The target is a solute-binding protein family 3/N-terminal domain-containing protein.

Target sequence: MGFIRGAKVLVAASLLAMGLTACSKQEQSADANLSSIDRIKKNDVVRIGVFTDKPPFGYLDEKGNNQGFDVEIAKHVAKDLLGDEKKVQFVPTEAANRVEYLKSNKVDIIFANFTITPERKEVVDYAKPYLKVALGIVSPKDHQITDLTQLKDKILLVNKGTTADNFFTKNHPEIKLQKYEQNTETFDALKDGRGAALAHDNLLVLAWAKENPNFKVGIPTLGQHDFIAPAVKKGDTALLDWLNKDMDKLTKEGVMQQAYEKTLKPVYGTDISEKELLVE

Starting binder sequence: GFDLDELRRNPEAIIDRLMGLNATPADRILGQGIYRSLLIRRRIADAREEVREARRAGDREALRAAREYLRRVQQRLRDHVAKSRRRYLRVLAQ

Co-folded model of the target and the binder:
């Protein structure tokens, strides 16, 4: 691959400014009669929806590799299912498309901070949870939000399709929401002054605030603690049963602790203990 | 790979190939770069609509704010493109 071919690819990348046109959608072949496990084994790849912009859980590193706590666990799942951790296709996923990606068979499994809620259990199937979470709120240091009453008639920023989006939409109509599809967009909006605060999973806003010292998490835990779990398409009982057994196996083998030490401990080790994050 | 015409016609298919099973790290950087560019462009379109809405309302303060936001998002796209190119070149050189 010579310099001229590299330059052609770079020119194509520079043409990211060309914008999206309304092209005809490529139709996907559906293997609707195969079980998901049979389809995965036939294709010799498992497709796993992950975040690519939410360190330390799911992100693309400087070398172009998928990294993070969710990604580490997903690699072990692929190894157990197909014999090789490399037999995984990581599918970039936004919070708002997790359900649709499962329903349309774009992915086989979601490993993307997918908090269990009653509403979500009606449309996806969750396997064993692996992480504890709550909502948190981050705001500028010089205009801290430490109580929800301070948000009356103000704009609260949320990442669309998250638990924070749903919670405030349902329970706090007095607070104006501005919703952003991508996680990075939501935090950029906070830095741009587009809202008084940002609500998200507390672990994400805590990690972000460490890198953004003009901001502080004034509400580090809002409401009850919840659980994050992997999810599969509703009614996919064969894959769900297999995944539940595999999550139990990985927990007993210390894989969750190993993933924590590699990805979460460098971020939270002085502030939040392993016991506060992991599920037994 | 792909050529410019294919990228223009169906960028989602190109992203899927660049993020596929046999993708190199350089491929993933390029695919993520294209994906994020498309998302930022959607945000630019939304920001342009905010400017149009503020102008129609005759609200000078809202118009000023919407124009400033549009400029910030446009700059964010330019910065994203430059950063994606640098990361791609760095990974490709390894």
């Amino acid at each position: 691959m010579g310099f001229i071919r590299g330059a052609k690819v770079l020119v194509a990348a520079s043409l990211l400014a060309m914008g999206l046109t309304a092209c005809s959608k490529q139709e996907q072949s559906a293997d609707a009669n195969l079980s998901s496990i049979d389809r995965i084994k036939k294709n010799d790849v498992v497709r796993i929806g992950v975040f690519t912009d939410k360190p330390p859980f799911g992100y693309l590193d400087e070398k172009g590799n998928n990294q993070g706590f969710d990604v580490e666990i997903a690699k072990h799942v692929a190894k157990d299912l197909l014999g090789d951790e490399k037999k995984v296709q990581f599918v970039p996923t936004e919070a708002a498309n997790r359900v649709e990606y499962l329903k349309s068979n774009k992915v086989d499994i979601i490993f993307a901070n997918f908090t269990i809620t009653p509403e979500r259990k009606e449309v996806v199937d969750y396997a064993k949870p692996y992480l504890k979470v709550a909502l948190g709120i981050v705001s500028p240091k010089d205009h801290q939000i430490t109580d929800l009453t301070q948000l009356k008639d103000k704009i609260l920023l949320v990442n669309k399709g998250t638990t924070a989006d749903n919670f405030f939409t349902k329970n706090h109509p007095e607070i104006k929401l501005q919703k952003y599809e991508q996680n990075t967009e939501t935090f950029d909006a906070l830095k741009d002054g587009r809202g008084a605060a940002l609500a998200h999973d507390n672990l994400l806003v805590l990690a972000w605030a460490k890198e953004n010292p003009n901001f502080k998490v004034g509400i580090p835990t809002l409401g009850q603690h919840d659980f994050i779990a992997p999810a599969v398409k509703k009614g996919d009982t064969a894959l769900l049963d297999w995944l539940n057994k595999d999550m139990d196996k990985l927990t007993k083998e210390g894989v969750m602790q190993q993933a924590y030490e590699k990805t979460l401990k460098p971020v939270y080790g002085t502030d939040i203990s392993e016991k506060e994050l992991l599920v037994e | 790979g792909f050529d410019l015409d294919e990228l223009r016609r169906n960028p989602e298919a190109i992203i899927d190939r660049l993020m596929g099973l046999n993708a190199t790290p350089a491929d993933r950087i390029l695919g993520q770069g294209i994906y994020r560019s498309l998302l930022i462009r959607r945000r630019i379109a939304d920001a342009r609509e905010e400017v149009r809405e503020a102008r129609r309302a005759g609200d000078r303060e809202a118009l000023r704010a919407a124009r400033e936001y549009l400029r910030r998002v446009q700059q964010r796209l330019r910065d994203h493109v430059a950063k994606s190119r640098r990361r791609y070149l760095r990974v490709l050189a390894q």

None of these binders was made or assayed; all structures and outcomes are predictions.

The Y69L swap, in binder helix 4, is predicted to be damaging relative to the starting design. Tyr69 rests against target Arg194, whereas the leucine variant cannot be placed reliably on the target, so its contacts are unknown. A broad aromatic ring may support the arginine better than a short, branched side chain. Tyr69 stays.

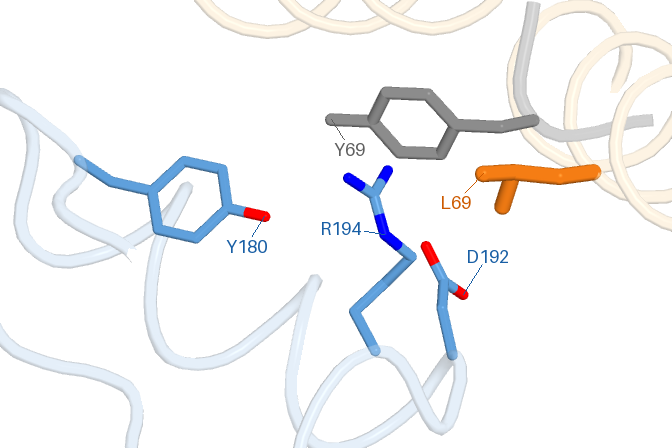
Y69L is shown with the old side chain in gray, the new one in orange, and target Tyr180, Asp192 and Arg194 in blue. Only one of the repeated predictions is pictured each time, with dashes for its possible hydrogen bonds; the text counts only contacts that most of the models share.

With L21P, in the loop between binder helices 2 and 3, predicted affinity is much higher. Leu21 lies against target Lys87; proline instead meets target Val45 and Gln89, and binder Ser37 loses its hydrogen bond to the backbone of target Leu16. Proline restricts the backbone and may hold the loop in a shape that suits this surface. This variant becomes the working design.

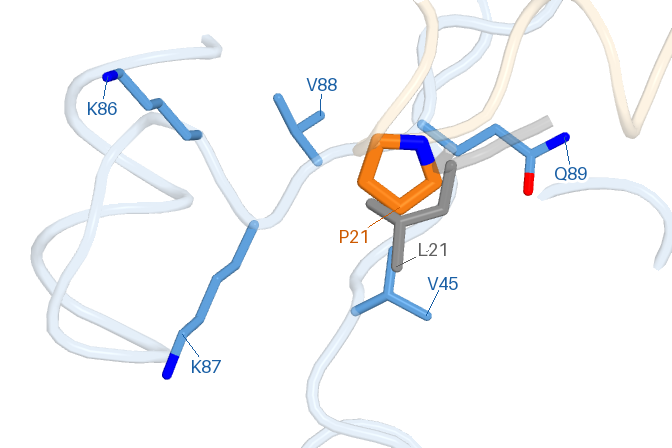
L21P is shown with target Val45, Lys87 and Gln89.

The modelled interaction gets much weaker with R41Y in binder helix 3. Arg41 contacts target Ala17, while tyrosine sits against target Leu16 and hydrogen-bonds to its backbone. Binder Arg43 also loses its packing against target Glu185. The rigid ring may fit here less well than flexible, charged arginine, despite the added hydrogen bond. Arg41 is retained.

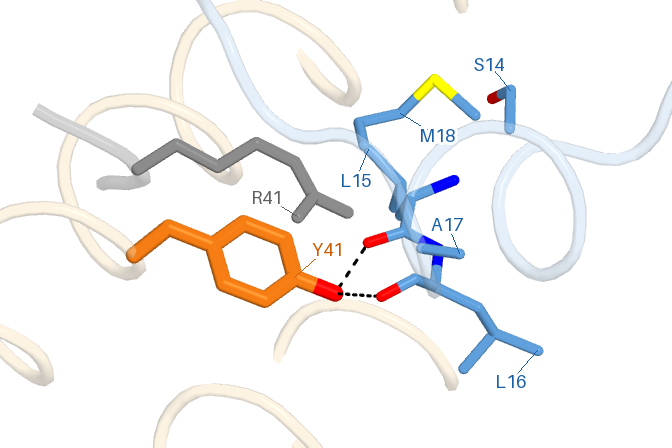
R41Y is shown beside target residues Ser14 through Met18.

L39Y, also in helix 3, is predicted to be advantageous. Leu39 touches target Glu94 and Gln182; tyrosine lies against target Glu181, Gln182 and Glu185 and hydrogen-bonds to Glu181. The binder repositions, so that its Glu12 hydrogen-bonds to target Asn97 and its Ile15 reaches target Pro92, while its Pro21, Arg28 and Tyr35 give up some contact. A bulky, wholly nonpolar leucine may be a poor match for this acidic patch, although the movement makes the cause uncertain. Tyr39 joins Pro21 in the working design.

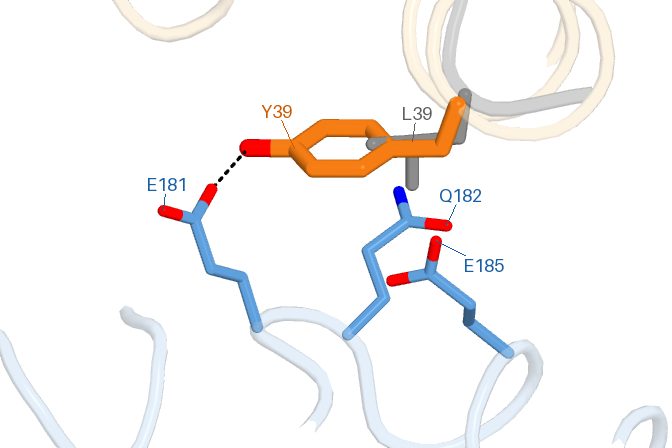
L39Y is shown with target Glu181, Gln182 and Glu185, with the old binder overlaid on the new pose.

The D3T variant, altered in the binder's N-terminal loop, ranks lower than the working design. Asp3 has no stable partner on the target, and threonine only grazes target Val9. The binder shifts, gaining contacts through its Phe2, Leu7 and Arg8, but its Glu12, Ile15 and Tyr39 lose interactions with target Asn97, Pro92 and Glu181, respectively. The cost may arise from this rearrangement more than from any contact of threonine itself. The swap is dropped.

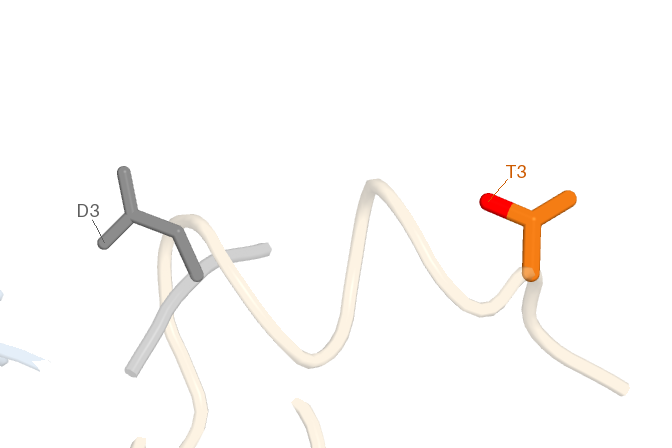
D3T is shown with the old binder overlaid on the new pose and no target residue near enough to draw.

D46E, in binder helix 3, is predicted to be tolerated, with no clear gain. Neither side chain engages the target consistently, although the pose moves. Lengthening an unpaired side chain while keeping its charge appears to matter little, and Asp46 remains.

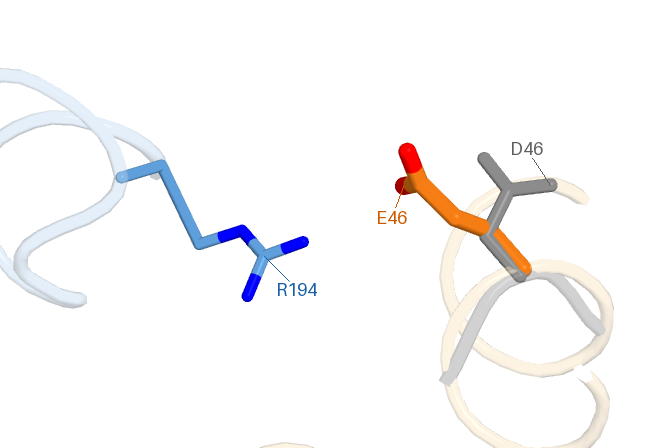
D46E is shown with target Arg194.

Predicted affinity is essentially unchanged by R87M in binder helix 4. Arg87 hydrogen-bonds to the backbone of target Asp61 and leans on target Glu62; methionine keeps only the Glu62 contact. This suggests that the charge and hydrogen bond are dispensable when a long side chain fills the space. The working design keeps arginine.

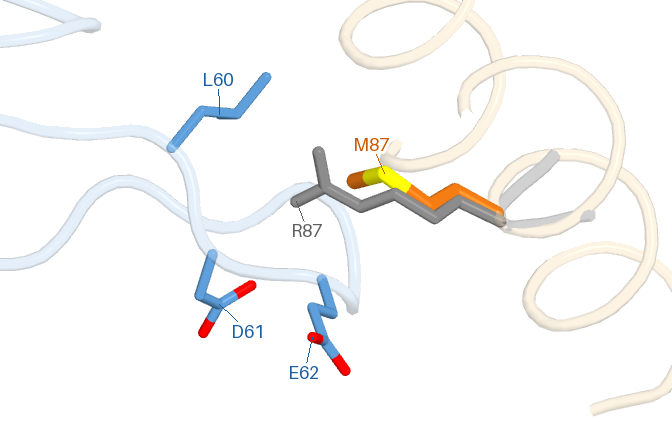
R87M is shown with target Leu60, Asp61 and Glu62.

Y39A, in binder helix 3, ranks about level with the working design. Alanine still touches target Gln182 and Glu185 but loses tyrosine's hold on Glu181, and the salt bridge from binder Arg42 to that glutamate also disappears. In the shifted pose, binder Phe2 and Leu7 gain nonpolar contacts as binder Glu12 and Ile15 lose their partners. The gains may offset the losses, or the earlier benefit may owe more to removing leucine than to adding a hydroxyl group. Tyr39 is kept.

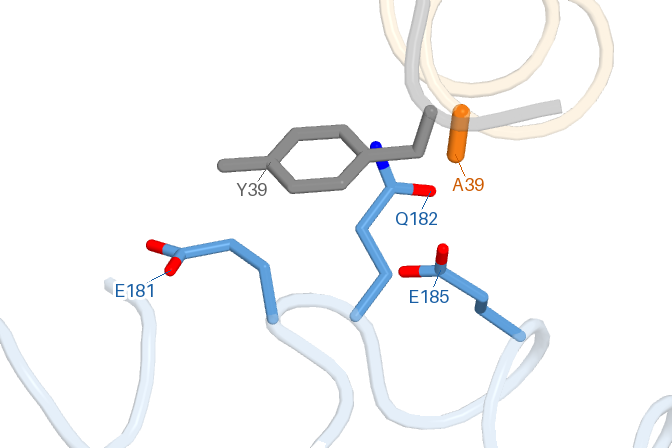
Y39A is shown with target Glu181, Gln182 and Glu185.

L4M, in binder helix 1, leaves the modelled interaction about as strong as before. Although Leu4 touches target Leu15 in the starting design, it has no lasting contact in the working design. The more flexible methionine finds none either and is not adopted.

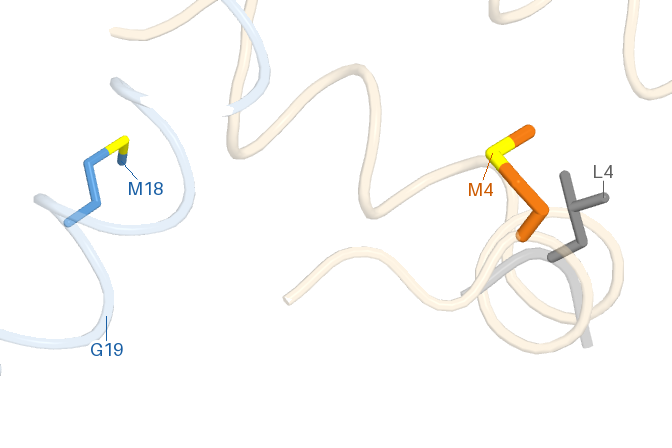
L4M is shown with target Met18 and Gly19.

At the same position, L4V is predicted to be neutral. Valine is shorter and generally less suited to a helix, but like leucine it forms no persistent contact with the target, which may explain the indifference. Leu4 stays.

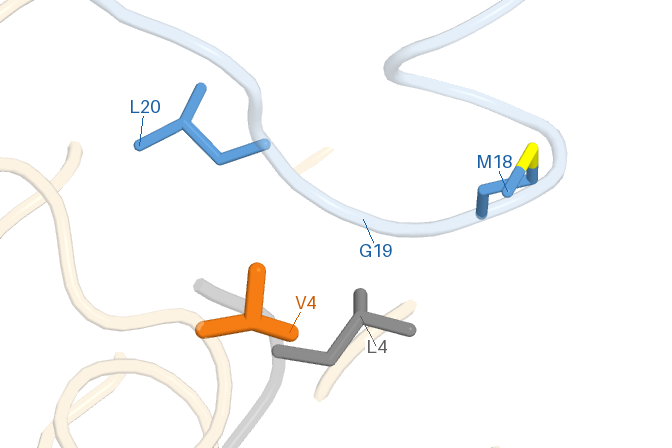
L4V is shown with target Met18, Gly19 and Leu20.

For E50Q, in binder helix 3, predicted affinity is much lower. Glu50 forms a salt bridge with target Arg194, whereas glutamine holds no steady partner. The pose changes: binder Arg36 pairs with target Asp53 and binder Arg28 and Tyr35 regain contacts, while binder Glu12, Ile15 and Gln32 lose interactions. Because glutamine is nearly the same size as glutamate, the negative charge is probably what matters. Glu50 is retained.

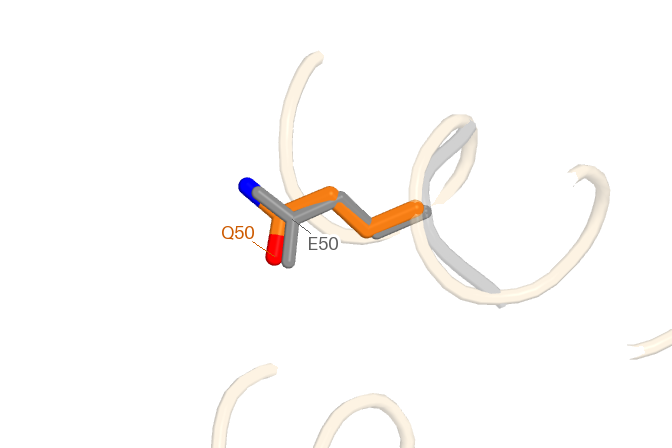
E50Q is shown with the old binder overlaid on the new pose and no target residue within drawing range.

The R85Y variant, changed in binder helix 4, ranks alongside the working design. Arg85 only brushes target Ala13 and Leu16, while tyrosine settles against target Val9 and Ala13. A ring seems suited to this nonpolar stretch, so the contacts do not explain the lack of benefit. The swap is not carried forward.

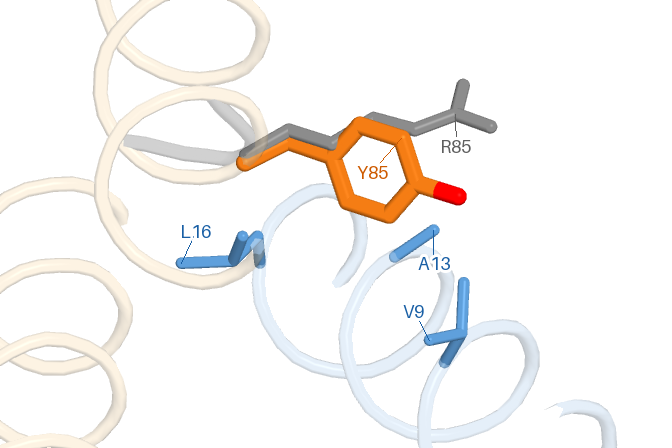
R85Y is shown with target Val9, Ala13 and Leu16.

L92F, near the end of binder helix 4, makes little difference to predicted affinity. Leucine's glancing contact with target Val9 gives way to a phenylalanine lying against target Arg5. The position may be too peripheral to contribute much, and Leu92 remains.

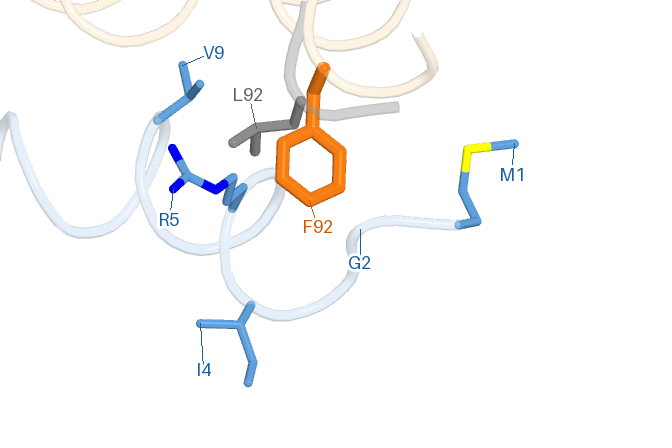
L92F is shown with target residues including Ile4, Arg5 and Val9.

L4W, in binder helix 1, is predicted to be tolerated without advantage. Even the large indole ring, like the leucine it replaces, establishes no stable contact with the target, suggesting that size matters little here. Leucine is kept.

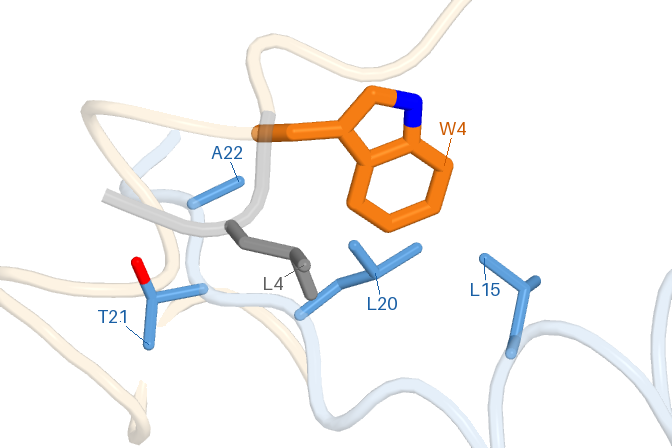
L4W is shown with target Leu15, Leu20, Thr21 and Ala22, with the old binder overlaid on the new pose.

The best design overall is L21P+L39Y, which ranks far higher than the starting design and has a confidently modelled interface.

Final binder sequence: GFDLDELRRNPEAIIDRLMGPNATPADRILGQGIYRSLYIRRRIADAREEVREARRAGDREALRAAREYLRRVQQRLRDHVAKSRRRYLRVLAQ

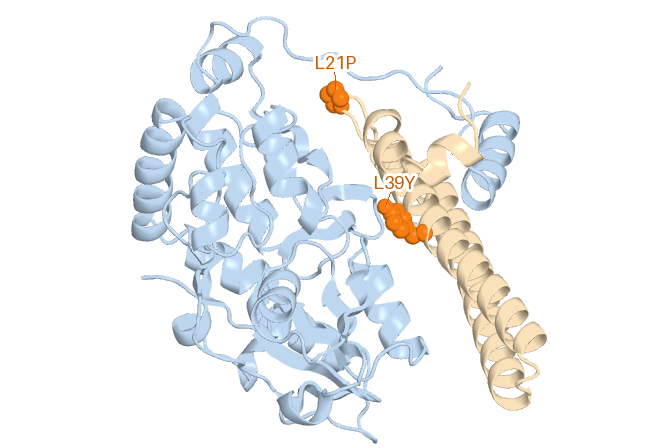
The whole final complex is shown with the target in pale blue, the binder in pale orange and the L21P+L39Y side chains as orange spheres.

The predictions favor a binder that meets target Arg194 with a negative charge at position 50 and an aromatic ring at position 69. They also favor proline at binder position 21, against target Gln89, and arginine at position 41, beside the backbone of target Ala17. At binder position 39, facing target Gln182 and its acidic neighbors, tyrosine is preferred to leucine, and alanine serves about as well as tyrosine.

The modelled interface also includes contacts that no swap tests directly. Binder Arg36, Arg42, Arg43, Arg72 and Arg76 form salt bridges across target Glu181, Glu185, Asp188 and Asp192, while nonpolar binder Leu30, Ile34 and Val81 gather around target Leu16.

The swaps tried at binder positions 4, 46, 85, 87 and 92 make little predicted difference, even where they add packing. The changes to avoid are neutralizing binder Glu50 or putting tyrosine in place of Arg41, followed by replacing Tyr69 with leucine or Asp3 with threonine.